# Mutating a minibinder against an NAD(P)-dependent oxidoreductase

The target is an NAD(P)-dependent oxidoreductase from Burkholderiaceae.

Target sequence: MRKHDALISDCDNHEERILKILVTGGAGFLGAYIFDALTRAGSEVHAYDRAQVPADLAWVAKGLPDALIHGEIADFASLSSACSSVRPDVIVHAAARVGFEPSLEDPSGFYQTNVMGFVNVCEVARAFGVRKVVLISSNTACHAGVGPVQKETDPAFSIVRANPSAHYGTSKMISEAIGMSYGQFHGIDFRALRVAAVYGFGMRTPLYIKPMIENAVDGLKTTFATGGRMKRDLTHVLDVGRAVAAAVHFDGTQPGQSRVINIAAGNLVSPAEIARIVRDMVPGAEIDIGDTLTPLEEENLKSRVPLDIGMAKNLLGWAPQFQIERGIAEYLETYRNYRES

Starting binder: SMMRDFLFMYDEEEFSDFIAQMMAIVRGDPDLEAEFRRGRRAIYRLYYGDDDDDDDDDDPITDETAESLDALLEKIIERFLELKDDDDDDDDN

In silico complex, binder last:
């Protein structure tokens, strides 16, 4: 209540003027939910993507297909044309190549899209007077932290080892640094939102939560021989959309304020816990998952710690509303509704 | 398949890390490194699916291919354990 009232009070100028927002990567999973959240908040939203909007994401984000401008972020002329046409007040940058390409097979392509594409975004922002740029970054941008939680103040760079997420994580770290420089030296209000693993209806990755939920609704069996203890911070896509809306409307640009903010659930949940929740919500669901970890899984679990979300709470007035039980319930209901439509 | 089950414990960003980890484990074993390189496209297809290859005649992953990838994973795990034993013997810096 008080936070809702504060957001309304802080947005007095916005109530009388509609923000124009360009979302790069808007045909993707996260981009569609960002588009929907910003539209519901009263903004005029346009999307920029090389891809068509998939049917499920078009169902989630009404109007997104009609608001899509086709183009590549690495094509400066195309991006400039989109900015000239839209005249956005804010760019939300969600376009990126993500772990789809092996990092050692096409490193220059990763950097052309993720780094030079972001340089193009910053340059059109400078050229067309875009007031704010919000970068969708990743928890993998930070690879030097070693504490019991991952903080925005942890060192992002290590002089003794490369980023564990290879060129993807490196490209996000570089993009954060680029955005900071454009903010400091060219007057653009730059924000980076580091998201953890994002889930919800329309997610593209085959992460275990997707088949657990969707197969249960469809009456299909899901079996994993191991991995039941592979805990992670799972972030609901609706909470990410709310975080982006908060960052877009936030006007507290003071020197020395953190420009990098973790957006996450702030706790770890296990695949075994998720399986139990789905079985409780869908009677008769057949989900089997083993608690044993292989030696590789045991090694990889050592680095999984929650993200500290204190800065999101203090700076943006944002906190997650979808803890895992509520998040699974929302995903289940949305998937059922889509299947029936 | 055991390989598919392992892959589904990783989101897209972690999948890239996992590929890099497997590459590091197989380095220095030429036969296993070659086997991993031959299986890598099938590993990507297990994780991402085939709907991005509309102009290619790639078939769905067969049971024989899935079993071959499971065997590859077992070999990689065995080598990982061997490399940990060698590191324990090499405790001086």
């Amino acid at each position: 209540m008080r936070k809702h009232d504060a957001l309304i009070s802080d947005c007095d100028n916005h109530e009388e003027r509609i923000l124009k927002i360009l979302v790069t990567g808007g045909a993707g999973f996260l981009g569609a939910y960002i588009f929907d959240a910003l539209t519901r908040a009263g903004s005029e939203v346009h999307a920029y993507d090389r891809a068509q909007v998939p049917a499920d994401l078009a169902w989630v984000a009404k109007g997104l297909p009609d608001a899509l401008i086709h183009g590549e972020i690495a094509d400066f002329a195309s991006l400039s044309s989109a900015c000239s046409s839209v005249r956005p007040d804010v760019i939300v940058h969600a376009a990126a190549r993500v772990g789809f390409e092996p990092s050692l097979e096409d490193p220059s392509g990763f950097y052309q899209t993720n780094v030079m594409g972001f340089v193009n975004v910053c340059e059109v922002a400078r050229a067309f007077g875009v007031r704010k740029v919000v970068l969708i970054s990743s928890n993998t941008a930070c690879h030097a932290g070693v504490g019991p939680v991952q903080k925005e103040t942890d060192p992002a760079f290590s002089i003794v080892r490369a980023n564990p997420s290879a060129h993807y994580g490196t490209s996000k770290m570089i993009s954060e640094a680029i955005g900071m420089s454009y903010g400091q030296f060219h007057g653009i209000d730059f924000r980076a939102l580091r998201v953890a693993a994002v889930y919800g209806f329309g997610m593209r990755t085959p992460l275990y939560i997707k088949p657990m939920i969707e197969n249960a609704v469809d009456g299909l069996k899901t079996t994993f021989a191991t991995g039941g203890r592979m805990k992670r911070d799972l972030t609901h896509v609706l909470d990410v959309g709310r975080a982006v809306a908060a960052a877009v409307h936030f006007d507290g640009t003071q020197p020395g304020q953190s420009r990098v903010i973790n957006i996450a659930a702030g706790n770890l949940v296990s695949p075994a816990e998720i399986a139990r929740i789905v079985r409780d919500m869908v009677p008769g669901a057949e989900i089997d998952i083993g608690d044993t970890l292989t030696p590789l899984e045991e090694e990889n679990l050592k680095s999984r710690v929650p993200l500290d979300i204190g800065m999101a709470k203090n700076l943006l007035g944002w906190a997650p509303q979808f803890q895992i039980e509520r998040g699974i319930a929302e995903y289940l209901e949305t998937y059922r509704n889509y299947r029936e439509s | 398949s055991m390989m598919r089950d392992f892959l589904f414990m990783y989101d897209e960003e972690e999948f890239s890390d996992f590929i890099a980890q497997m590459m590091a484990i197989v380095r220095g074993d030429p036969d296993l490194e070659a086997e991993f390189r031959r299986g890598r496209r099938a590993i990507y297809r297990l994780y991402y699916g085939d709907d991005d290859d509309d102009d290619d005649d790639d078939d769905p992953i067969t049971d024989e291919t899935a079993e071959s990838l499971d065997a590859l994973l077992e070999k990689i795990i065995e080598r990982f354990l061997e490399l940990k034993d060698d590191d324990d013997d090499d405790d001086d810096n």

All structures and binding changes here come from a computer model's predictions, not from measurements.

## Round 1

Problem: What does Phe8Trp, in the binder's first helix, do to the starting design?

Solution: Predicted affinity is higher, and the variant becomes the baseline. Like phenylalanine, tryptophan lies against target Pro206, Pro211 and Phe224 and shares a backbone hydrogen bond with Tyr208. The partners are unchanged, so the larger ring probably covers this nonpolar patch more fully.

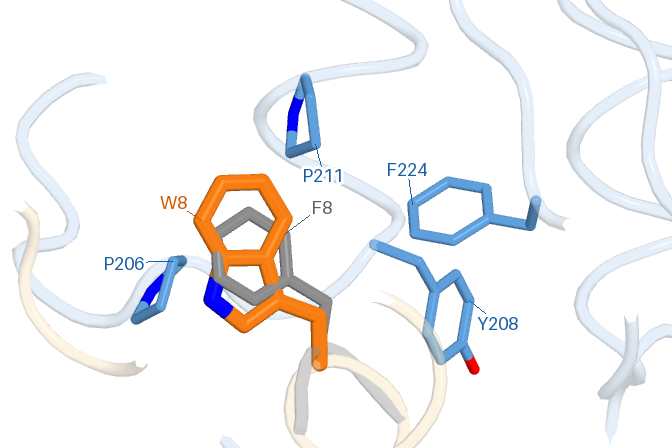
Phe8Trp beside target Pro206, Tyr208, Pro211 and Phe224, with the old side chain gray, the new one orange and target residues blue. Dashes in these pictures mark polar contacts in a single prediction; the text counts only contacts that most of the models share.

## Round 2

Problem: How does Phe6Leu/Tyr10Leu/Asp17Gly compare with the baseline?

Solution: The modelled interface improves, and all three mutations are kept. Leu6 stays against target Glu297, trading Leu296 for Thr294. Position 10 gives up target Met230 and a hydrogen bond to Asn300, and Gly17 loses the hydrogen bond to target Ser165. Binder Met9 gains target Pro271 but loses a backbone hydrogen bond to Arg304. These contacts do not readily explain the gain.

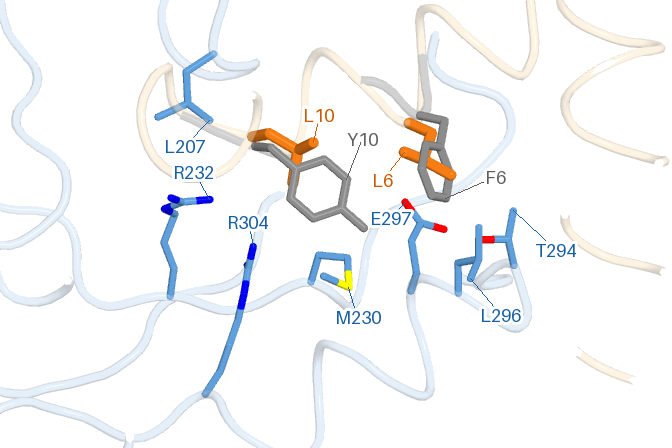
Tyr10Leu and Phe6Leu near target Met230, Thr294, Leu296 and Glu297.

## Round 3

Problem: What follows from Leu6His/Arg40Gln/Tyr44Pro?

Solution: The variant ranks far worse and is dropped, with no reliable placement on the target. In the baseline, Leu6 meets target Thr294 and Glu297, Arg40 and Tyr44 touch target Phe100, and Arg40 forms a salt bridge with target Glu105. Glutamine lacks that charge and proline could disrupt the third helix, but neither effect is isolated.

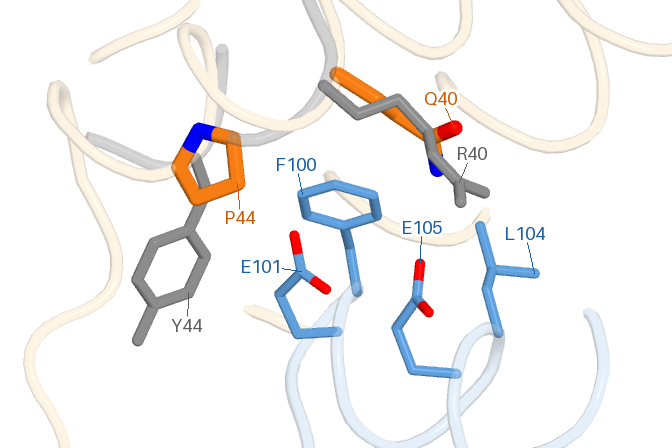
Arg40Gln and Tyr44Pro laid onto the baseline pose, near target Phe100 and Glu105.

## Round 4

Problem: What is the effect of Glu12Trp, in the second helix?

Solution: The design is predicted to bind far worse, so Glu12 stays. It sits against target Val98 and Thr205, whereas the mutant cannot be placed with confidence. A bulky, rigid ring may not fit where the slender, flexible glutamate does.

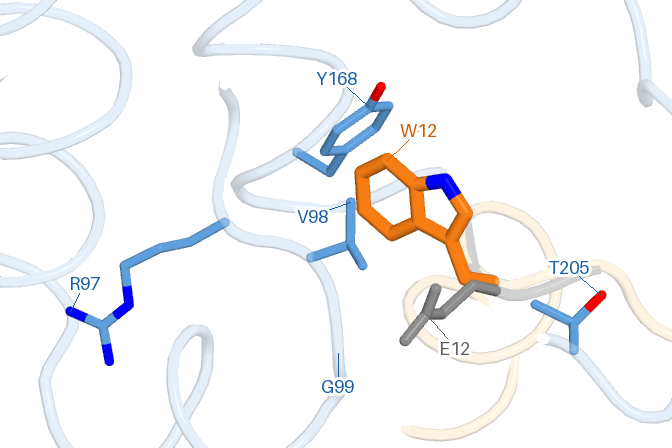
Glu12Trp laid onto the baseline pose, near target Val98, Gly99 and Thr205.

## Round 5

Problem: How does Ile77His, in the fourth helix, fare?

Solution: Predicted affinity is about the same, and the baseline stands. Histidine rests on target Thr294, Pro295 and Leu296 just as isoleucine does, which suggests that this contact tolerates a more polar side chain.

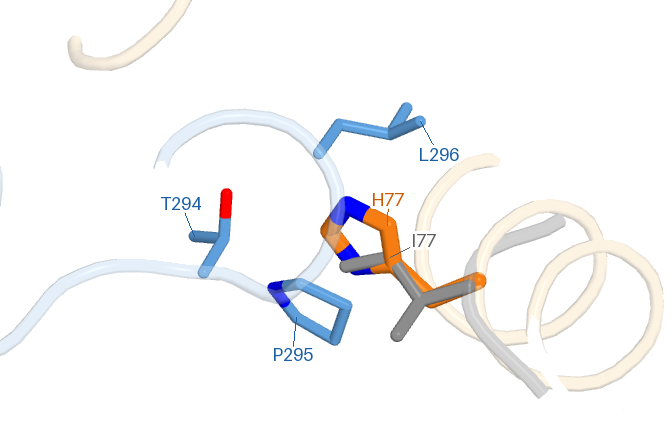
Ile77His beside target Thr294, Pro295 and Leu296.

## Round 6

Problem: Where does Leu10Trp/Glu13Asn/Phe80Trp rank?

Solution: It ranks about level with the baseline and is not kept. Trp10 reaches target Glu297 and Asn300, and Trp80 retains the phenylalanine's partners, target Pro295, Leu296 and Glu299. Asn13 still hydrogen bonds to target Tyr168 but no longer to Ser138. Elsewhere, binder Met9 regains its backbone bond to target Arg304, while binder Glu14 loses its salt bridge to that arginine. Gains and losses may cancel.

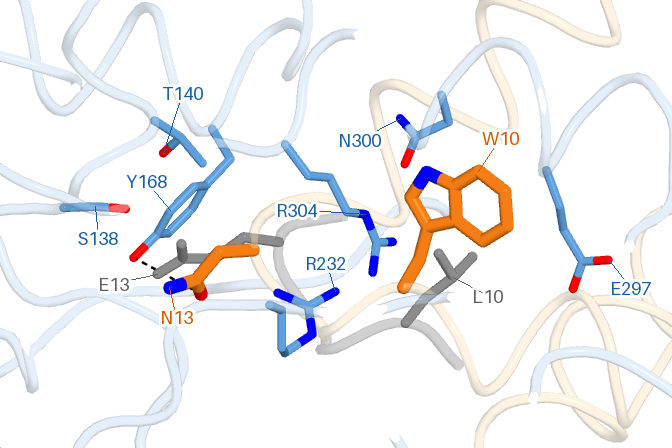
Glu13Asn and Leu10Trp near target Ser138, Tyr168, Glu297 and Asn300.

## Round 7

Problem: What happens with Arg4Leu/Glu12Phe/Arg40Lys?

Solution: The modelled interface deteriorates sharply, leaving no trustworthy pose, and the variant is discarded. Leucine cannot make Arg4's hydrogen bond to the backbone of target Thr223, though lysine preserves the charge facing target Glu105. Phe12 puts another ring beside target Val98 and Thr205, a plausible cause given round 4, although the other mutations may contribute.

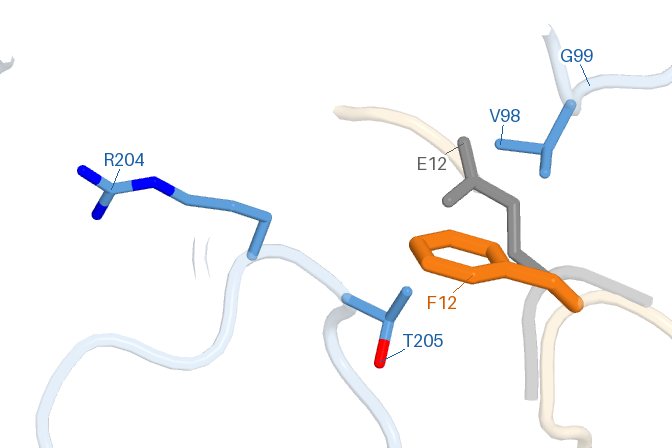
Glu12Phe laid onto the baseline pose, near target Val98 and Thr205.

## Round 8

Problem: How does the design respond to Asp5Ser/Glu14Lys/Arg40Ile?

Solution: Predicted affinity is far lower, and the baseline is retained. The variant's position on the target is uncertain. In the baseline, Asp5 touches target Phe224 and hydrogen bonds to the Ala225 backbone, Glu14 pairs with target Arg232 and Arg304, and Arg40 pairs with target Glu105. All three charges change together, so this round cannot apportion the loss.

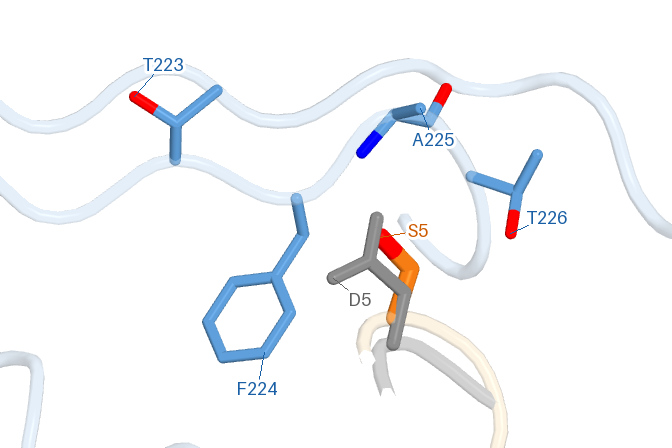
Asp5Ser laid onto the baseline pose, near target Phe224 and Ala225.

## Round 9

Problem: What does Glu14Lys do by itself?

Solution: It ranks far worse, again without a dependable pose, and is dropped. Glutamate forms salt bridges with target Arg232 and Arg304, so lysine likely turns attraction into repulsion. This mutation alone could account for round 8, which therefore says little about binder Asp5 or Arg40.

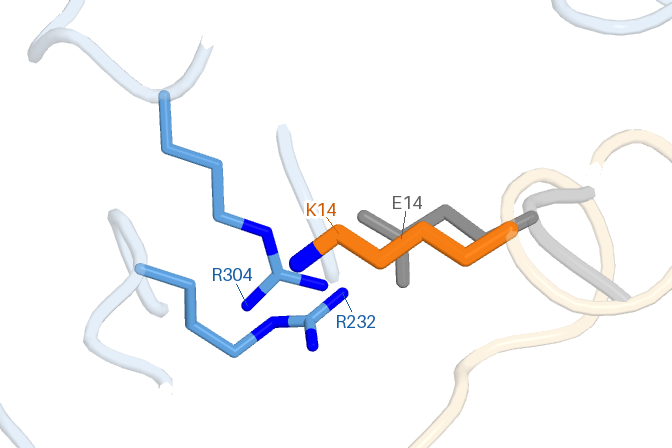
Glu14Lys laid onto the baseline pose, facing target Arg232 and Arg304.

## Round 10

Problem: What comes of Trp8Met/Met9Asn/Glu13Asp?

Solution: The variant is predicted to bind worse and is set aside. Met8 keeps the tryptophan's partners with a smaller side chain. Asn9 gains target Met230 and a hydrogen bond to Arg304 but leaves Phe224, Gly227 and Pro271. The shorter Asp13 hydrogen bonds to target Thr140 in place of Tyr168. Thinner nonpolar coverage is a possible cause, though no mutation is tested alone here.

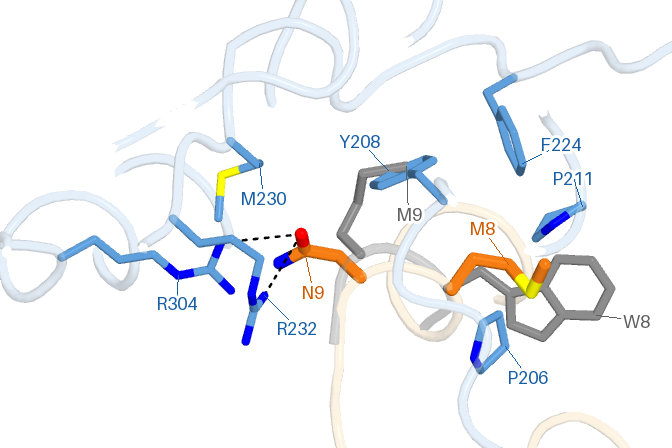
Met9Asn and Trp8Met near target Pro206, Tyr208, Phe224 and Arg304.

## Round 11

Problem: How does Asp11Asn/Met23Lys/Ile25Arg change the prediction?

Solution: The modelled interface deteriorates, so none of these is kept. Neutral Asn11 loses the salt bridge to target Arg232 and only grazes Ala197. Lys23 still meets target Leu104, and position 25 remains marginal to target Leu296. Binder Gln21 also loses its hydrogen bond to target Asn300. The missing charge at position 11 is a reasonable but unproven suspect.

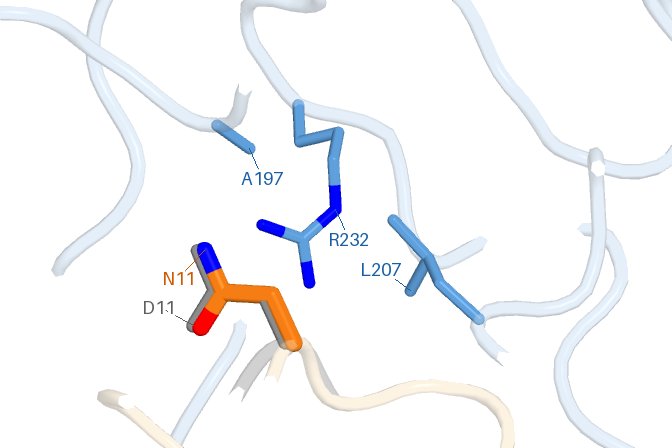
Asp11Asn near target Ala197, Leu207 and Arg232.

## Round 12

Problem: What does Met9Ile, in the first helix, do on its own?

Solution: Predicted affinity is lower, and Met9 stays. Isoleucine keeps target Tyr208, Gly227 and the backbone bond to Arg232, and adds Met230, but loses Phe224 and Pro271. New contacts from binder Glu13 and Ser16 do not make up the difference. The site seems to suit methionine's long, flexible chain better than a short, branched one.

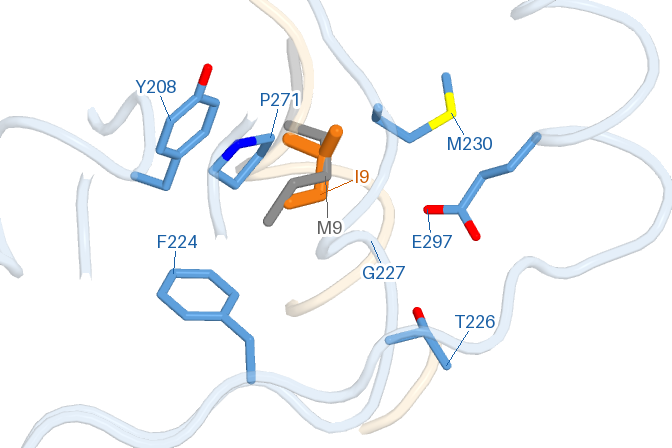
Met9Ile among target Tyr208, Phe224, Met230 and Pro271.

## Round 13

Problem: How does Asp5Tyr/Arg40Phe/Tyr44Met perform?

Solution: It ranks far worse and is abandoned, as no convincing complex emerges. Tyr5 adds bulk where aspartate hydrogen bonds to the backbone of target Ala225. Phe40 cannot form a salt bridge with target Glu105, and Met44 replaces a ring that touches target Phe100. Any of these could contribute.

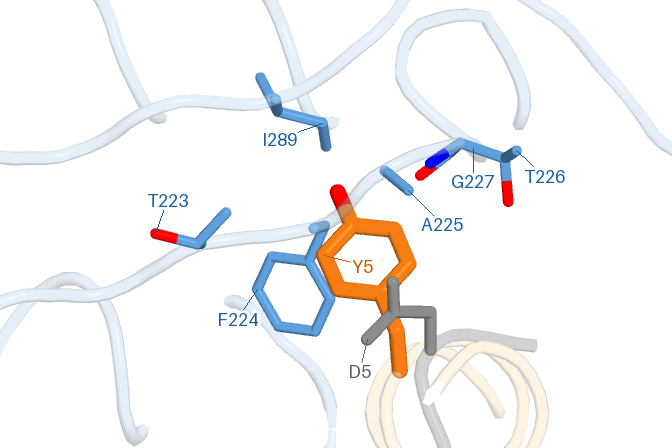
Asp5Tyr laid onto the baseline pose, near target Phe224, Ala225 and Thr226.

## Round 14

Problem: What is the result of Leu10Ile/Asp51Tyr/Asp92Ser?

Solution: The variant is predicted to bind better and becomes the baseline. In a binder loop, Tyr51 settles against target Pro206 and Lys210, where aspartate makes no lasting contact. Ile10, like leucine, only brushes target Leu207, Arg232 and Arg304, and position 92 stays off the interface. Binder Met9 gains a backbone bond to target Arg304, and binder Glu13 meets target Val98. The added aromatic surface may help, but its share is not isolated.

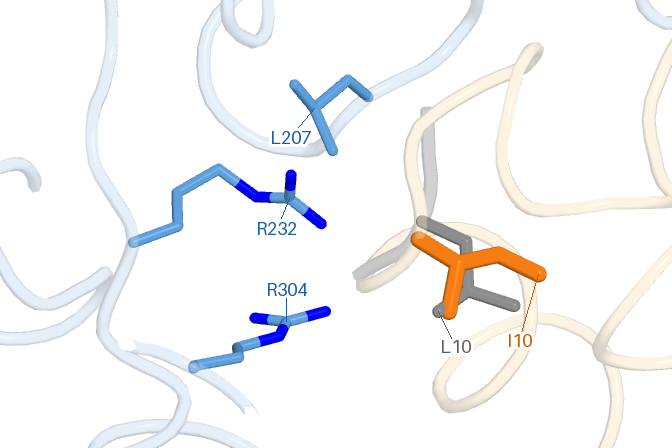
Leu10Ile near target Leu207, Arg232 and Arg304.

## Round 15

Problem: What does Met23Ala, in the second helix, change?

Solution: Predicted affinity hardly moves, and the baseline keeps Met23. Methionine only skims target Leu104, and alanine has no lasting partner, so this side chain appears to contribute little.

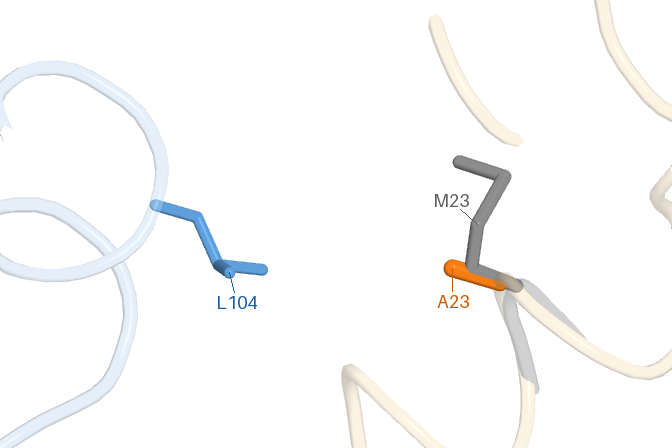
Met23Ala near target Leu104.

## Round 16

Problem: How does Leu6Arg/Met9Phe/Glu13Thr compare?

Solution: It ranks worse and is not carried forward. Arg6 gains a salt bridge with target Glu297 and a hydrogen bond to Thr226. Phe9 adds target Thr226 and Ile289 but loses Met230 and the backbone bond to Arg304. Thr13 lacks glutamate's hydrogen bonds to target Ser138 and Tyr168. The losses at positions 9 and 13 may outweigh the new contacts.

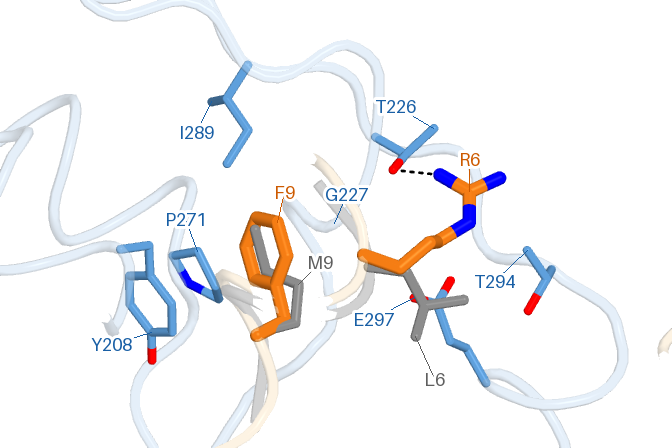
Met9Phe and Leu6Arg near target Tyr208, Thr226, Ile289 and Glu297.

## Round 17

Problem: What is the effect of Tyr44Arg, in the third helix?

Solution: The modelled interface is about as good as before, and the baseline is unchanged. Tyrosine leans on target Glu101, while arginine leans on Phe100 without forming a salt bridge. An aromatic ring seems unnecessary here.

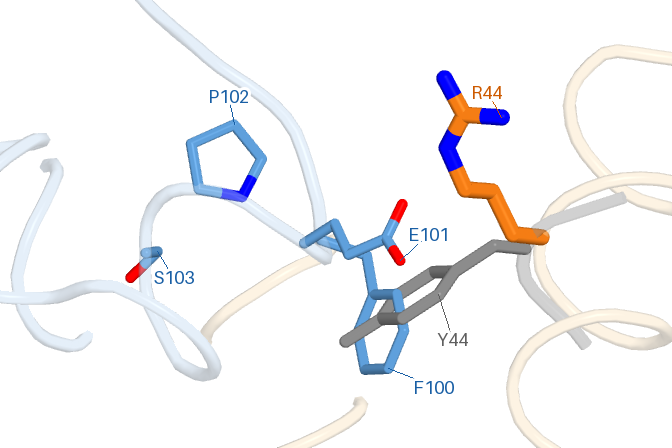
Tyr44Arg near target Phe100 and Glu101.

## What this target wants from a binder

The best design is the round 14 variant, which carries Phe6Leu/Phe8Trp/Tyr10Ile/Asp17Gly/Asp51Tyr/Asp92Ser. It ranks far better than the start, and its interface is predicted with confidence.

Final binder: SMMRDLLWMIDEEEFSGFIAQMMAIVRGDPDLEAEFRRGRRAIYRLYYGDYDDDDDDDDPITDETAESLDALLEKIIERFLELKDDDDDDDSN

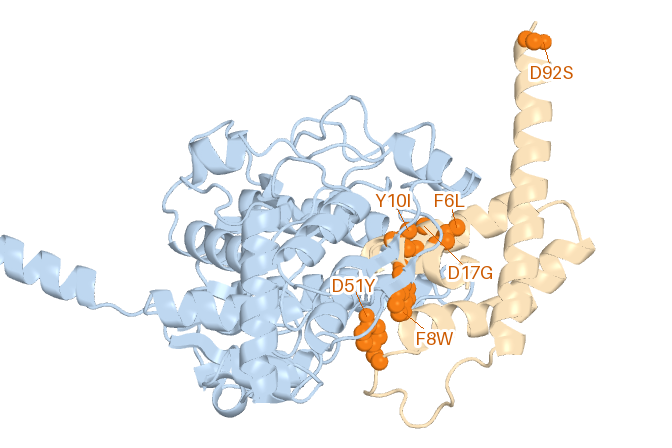
The final complex, with the target pale blue, the binder pale orange and side chains that differ from the start as orange spheres.

The predictions favor an interface built around binder positions 8 to 14. Position 8 does best with a large aromatic ring over target Pro206, Pro211 and Phe224. Position 9 prefers flexible, nonpolar methionine reaching target Tyr208, Phe224 and Pro271. Position 12 suits glutamate beside target Val98 and Thr205, and position 14 calls for a negative charge facing target Arg232 and Arg304.

Evidence from combined mutations is less direct. It supports Tyr51 against target Pro206 and Lys210, Asp11 near target Ala197 and Arg232, and a hydrogen bond from position 13 to target Tyr168. Binder Asp5 and Arg40 are prudent to keep: every variant changing them ranks far worse, though neither is changed alone. Binder positions 23, 44 and 77 each tolerate the single substitution tried.

The predictions argue most clearly against a positive charge at binder position 14, a bulky ring at position 12 and a short, branched side chain at position 9.